# Side-chain swaps in a nanobody modelled against a plant CN hydrolase domain

The starting design is a 116-residue nanobody (VHH) modelled against a mostly helical face of a CN hydrolase domain-containing protein from Pentapetalae. All structures and binding outcomes here are predicted, and none is measured.

Target sequence: MAGAHSVRVAVAQMTSINDLAANFATCSRLVKEAASAGAKLLCFPENFSYVGDKDADNIKIAEPLDGPIMQGYCSLARESSMWLSLGGFQEKGSDDARLCNTHVLLDDAGNIRSTYRKIHL

Starting nanobody: EVQLVESGGGLVQAGGSLGLSCSASGLDISKHFVGWYRQAPGKQREFVARILFEDFAIYADTVKGRFTISRDNAKNTVYLQMNSLKPEDTAVYYCSSLRTAKDFYWGQGTLVTVSS

Numbering is sequential along each chain and follows no antibody scheme. Binder F33 in CDR1 lies against target L20, A21 and F24, while CDR2 residues L52, F53 and F56 gather around the same F24. Binder R50, I58 and framework F47 meet target P68, and R50 also forms a salt bridge with target E63. CDR3, from L98 to A101, runs along target N18 to L20 and reaches target Y50, D57 and K60.

Every swap is in the binder. Each mutant is made from, and compared with, the best design so far, called the parent.

## 1. F33I/F56H

F33I/F56H is predicted to weaken binding greatly. In the parent, both rings touch target F24, with F33 also covering L20 and A21, and F56 reaching S75. The mutant cannot be placed reliably on the target. Losing hydrophobic cover around F24 may be responsible, but the effects of the two swaps cannot be separated.

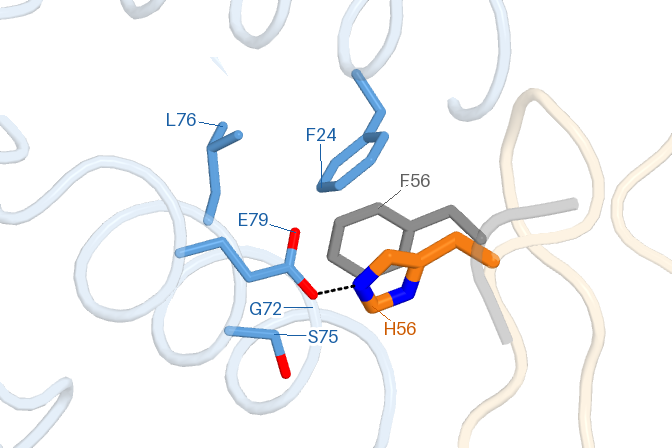
F56H beside target F24, S75 and L76, with the old side chain in gray, the new one in orange and target residues in blue. The close-ups each come from a single predicted structure, whose polar contacts are dashed; the text counts only contacts that most of the models share.

## 2. T100H

T100H merits a look because it sharply impairs predicted binding. The small CDR3 threonine rests against target N18, whereas the histidine mutant has no dependable bound model. An imidazole ring may be too bulky here, or may disturb the loop's shape.

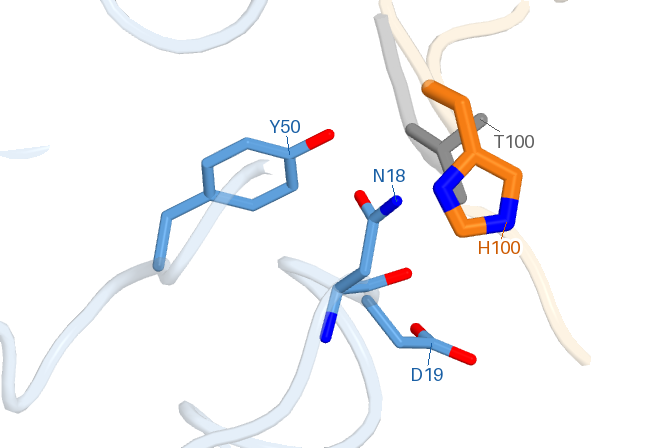
T100H, laid onto the parent's pose, near target N18, D19 and Y50.

## 3. H32Y/I58V

In a word, the prediction for H32Y/I58V is "better". Binder position 32 only grazes target A21 with either side chain. In CDR2, I58 meets target P68 and Q71, and the shorter valine retains Q71 in this model. These contacts do not explain the gain, and neither swap can be credited alone. This mutant becomes the parent.

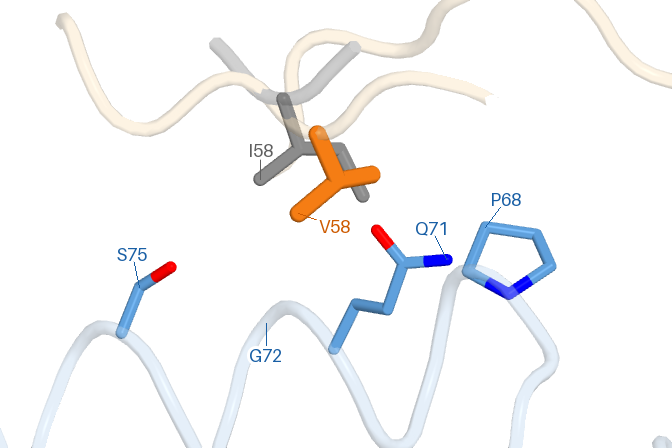
I58V among target P68, Q71, G72 and S75.

## 4. R50Y

Compared with the parent, R50Y is computed to bind worse. Tyrosine keeps the CDR2 contact with target P68 but loses the salt bridge to target E63, while binder F33 picks up target I69. The lost charge pair need not be the cause, since a broad, rigid ring may simply fit poorly here. R50 stays.

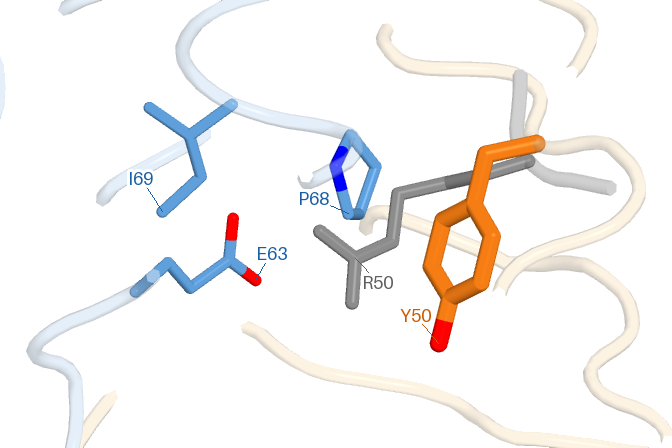
R50Y beside target E63, P68 and I69.

## 5. F53H

The modelled effect of F53H on binding is favorable. The parent's CDR2 phenylalanine touches target F24, A25 and S28, and histidine keeps F24 and A25. A smaller, more polar ring plausibly suits this spot, where hydrophobic surface gives way to a serine. F53H is carried forward.

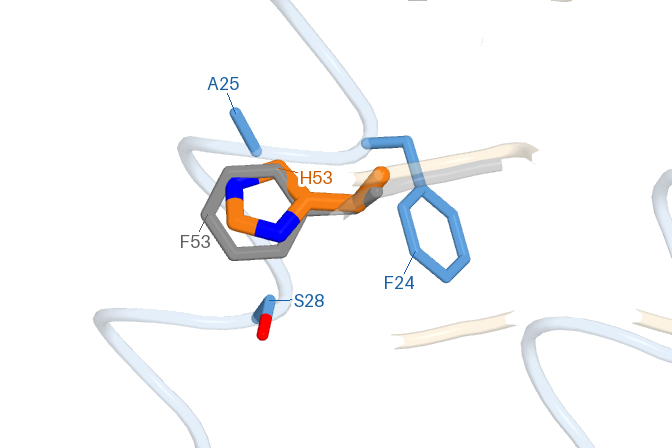
F53H against target F24, A25 and S28.

## 6. F33V/L52V

F33V/L52V weakens predicted binding by a wide margin. Binder F33 covers target L20, A21 and F24, and binder L52 spans target F24 and G72. With both shortened, no convincing complex emerges. The valines probably leave the space around F24 underfilled, though either swap could dominate.

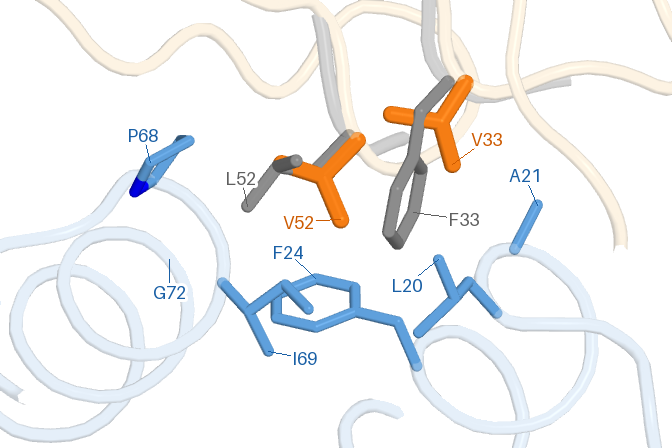
F33V/L52V with target L20, A21, F24, I69 and G72.

## 7. R99F

R99F is of interest because it severely impairs modelled binding. The CDR3 arginine lies along target D19, forms a salt bridge with it, and makes a backbone-to-backbone hydrogen bond with target L20. Phenylalanine offers the aspartate no countercharge, which may be why the mutant's placement is uncertain.

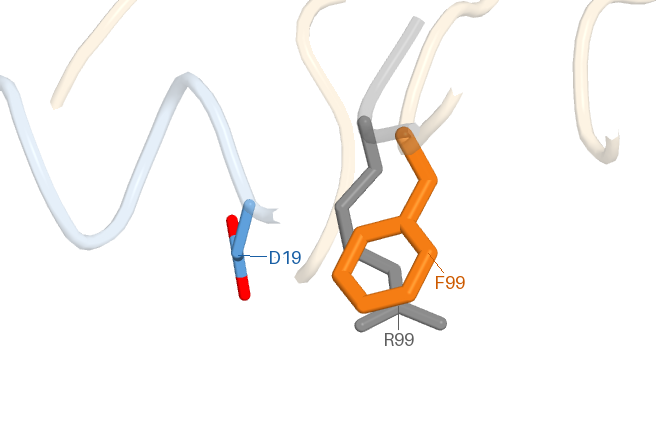
R99F next to target D19.

## 8. L98S

The forecast for L98S, in brief, is "much worse". In CDR3, L98 makes a hydrophobic contact with target L20, while serine holds no lasting contact with the target. Binder F104 newly meets target I61, without making up the loss. Target L20 appears to need a sizeable nonpolar partner.

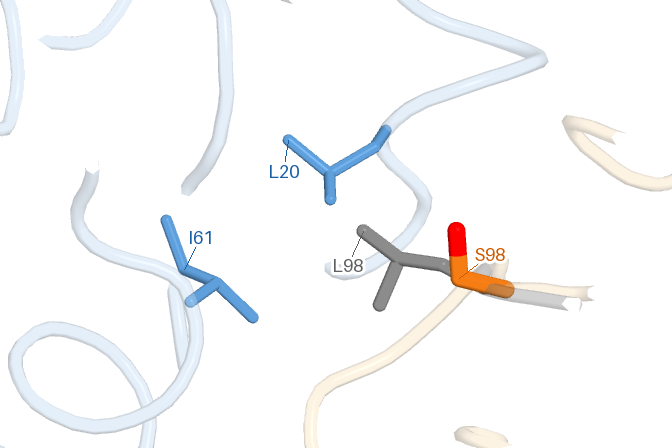
L98S with target L20 and I61.

## 9. A101N

Set against the parent, A101N is predicted to bind far worse. The CDR3 alanine sits against target D57 and K60, with its backbone hydrogen-bonded to target Y50. Asparagine preserves these contacts and adds hydrogen bonds to target Y50 and D57, so the contacts alone do not account for the decline. Crowding, or the cost of stripping water from an amide, may outweigh the new bonds.

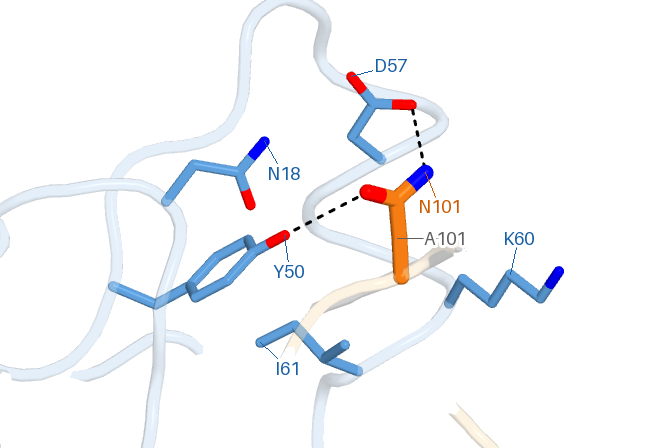
A101N among target Y50, D57 and K60.

## 10. F56V

For F56V, the computed effect on binding is favorable. The parent's CDR2 ring extends from target F24 to S75, L76 and E79, whereas valine touches only F24. A compact hydrophobic group may keep the useful contact without pressing a ring against the helix and the acidic E79. F56V joins the parent.

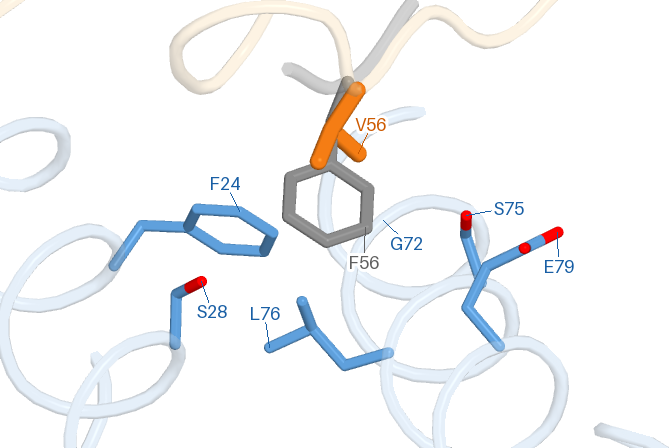
F56V near target F24, S75, L76 and E79.

## 11. F33M

F33M is expected to weaken binding. Methionine still reaches target L20, A21 and F24, and binder L52 gains target I69. Since position 33 keeps the same partners, the difference probably lies in the fit, with a flexible chain covering this patch less well than a flat, rigid ring. F33 is retained.

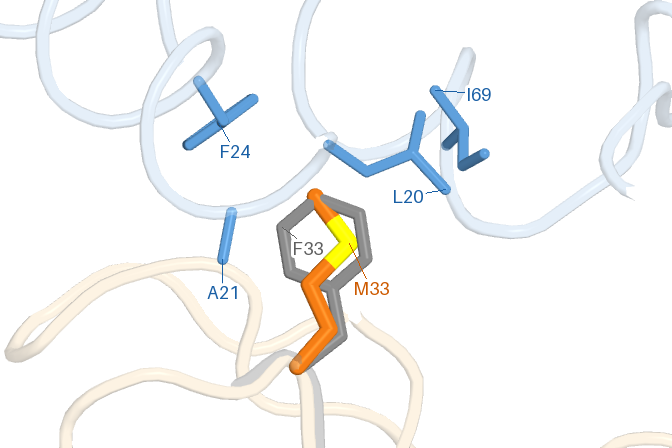
F33M against target L20, A21, F24 and I69.

## 12. V58P

V58P is notable for leaving predicted binding about where it was. Both side chains meet target P68 and Q71. Nearby, binder F33 gains target I69, and the contact with target G72 passes from binder L52 to V56. Either compact nonpolar residue seems adequate, and the parent keeps V58.

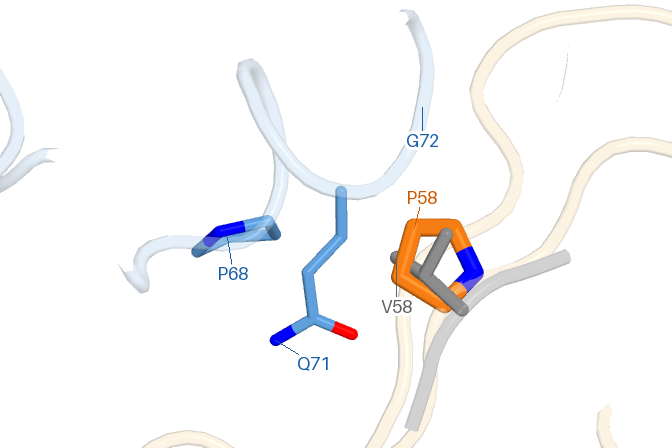
V58P beside target P68, Q71 and G72.

## 13. R99Y

Put briefly, R99Y is "much worse" in the prediction. As with phenylalanine, replacing the arginine that pairs with target D19 leaves no trustworthy bound arrangement. The tyrosine hydroxyl is no rescue, which suggests a need for positive charge, a flexible side chain, or both.

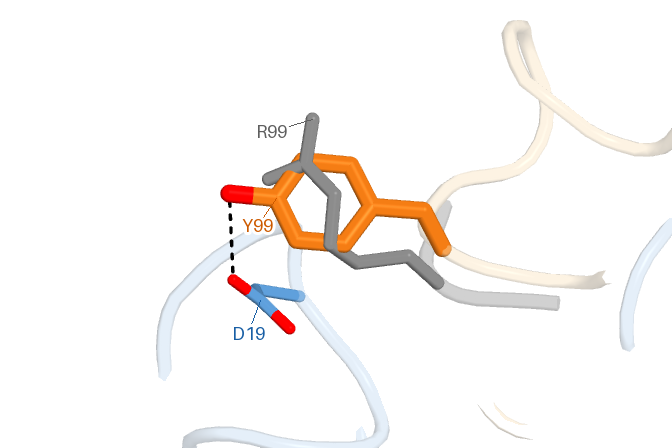
R99Y next to target D19.

## 14. F33L

Judged against the parent, F33L has worse computed binding. Leucine holds target L20 and A21 but no longer reaches F24. A new salt bridge between binder D55 and target K32 does not compensate. Together with F33M, this suggests that hydrophobicity alone is insufficient at position 33.

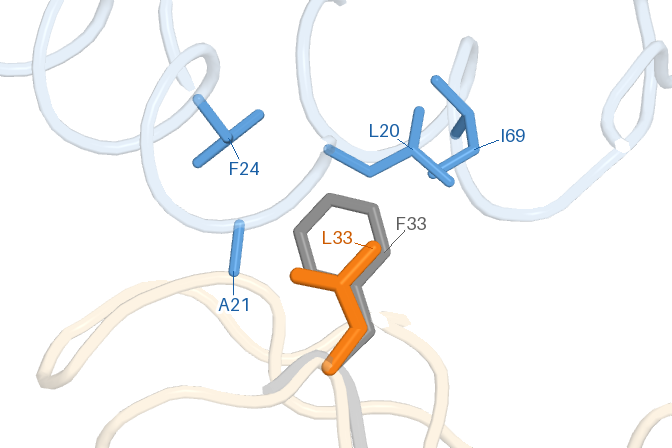
F33L with target L20, A21, F24 and I69.

## 15. R50T

R50T has essentially no effect on modelled binding. Like tyrosine, threonine keeps target P68 and gives up the salt bridge to target E63, and binder F33 again gains target I69. The bridge therefore looks dispensable, and the R50Y penalty more likely reflects the ring's bulk or shape. The parent keeps R50.

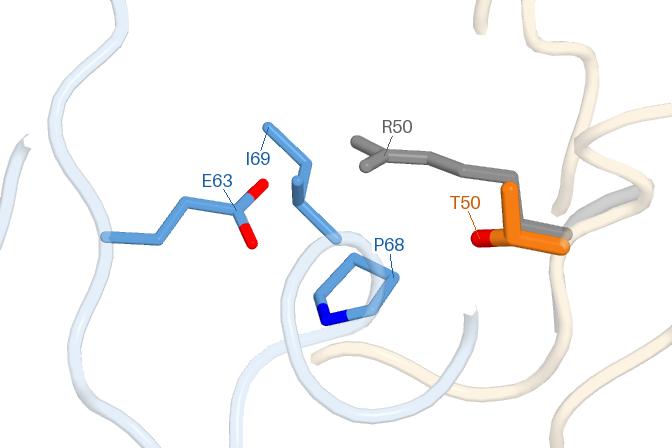
R50T beside target E63, P68 and I69.

## 16. K31H/F33I

K31H/F33I is predicted to weaken binding substantially. In CDR1, K31 brushes target D19 and A21, and histidine brushes only A21. Isoleucine at position 33 keeps target L20 and A21 but loses F24, while binder L52 gains target I69. The loss of F24 echoes F33L, although removing a lysine near D19 may also contribute.

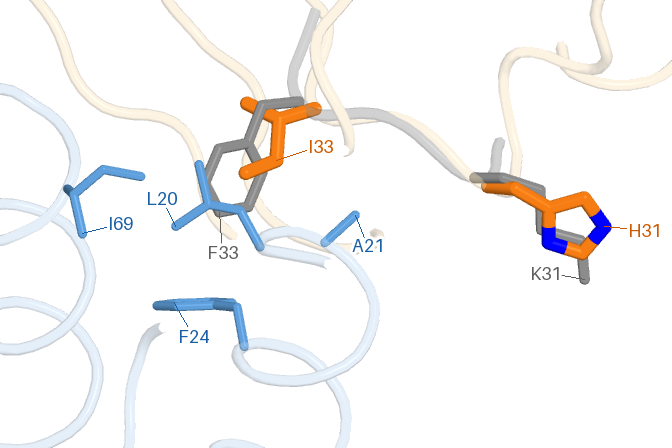
K31H/F33I with target L20, A21, F24 and I69.

## 17. L52F

L52F deserves a look because predicted binding stays roughly unchanged. Phenylalanine retains the leucine's contacts with target F24 and G72 and adds I69. There seems to be room for a ring here, but no clear benefit from it, so L52 remains.

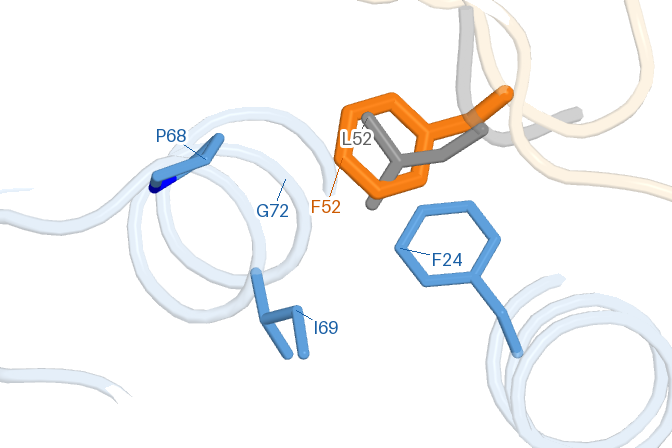
L52F among target F24, P68, I69 and G72.

## The resulting design

The best design is mutant 10, which carries H32Y/F53H/F56V/I58V. It is predicted to bind far better than the starting nanobody, and its interface is modelled with confidence. That model includes a salt bridge between binder E54 and target K32.

Final nanobody: EVQLVESGGGLVQAGGSLGLSCSASGLDISKYFVGWYRQAPGKQREFVARILHEDVAVYADTVKGRFTISRDNAKNTVYLQMNSLKPEDTAVYYCSSLRTAKDFYWGQGTLVTVSS

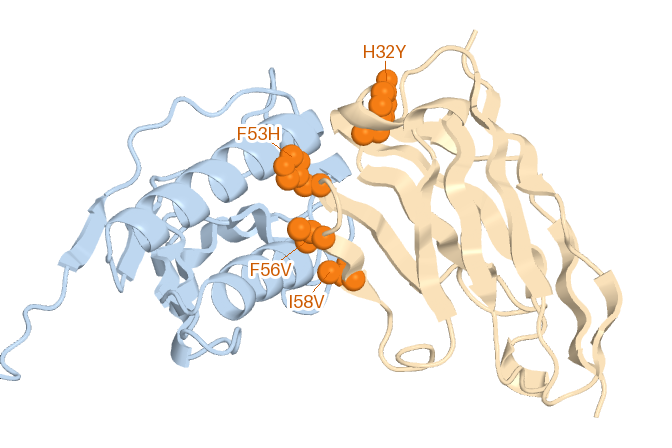
The whole final complex, with the target in pale blue, the binder in pale orange and side chains that differ from the start as orange spheres.

## What the predictions favor

The predictions favor close hydrophobic cover of target L20, A21 and F24, supplied by phenylalanine at binder position 33, leucine at 98, and leucine or phenylalanine at 52. Every mutant lacking F33 fares worse, as does serine at 98.

In CDR3, they favor arginine at 99 opposite target D19 and small residues at 100 and 101. Aromatic replacements at 99, histidine at 100 and asparagine at 101 are best avoided, even though the asparagine adds hydrogen bonds.

In CDR2, the models prefer histidine at 53 and valine at 56 to phenylalanine, both still touching target F24. Near target P68, position 58 accepts valine or proline, and position 50 accepts arginine or threonine but disfavors tyrosine. Across this face, well-matched side-chain size and shape appear to matter more than additional contacts.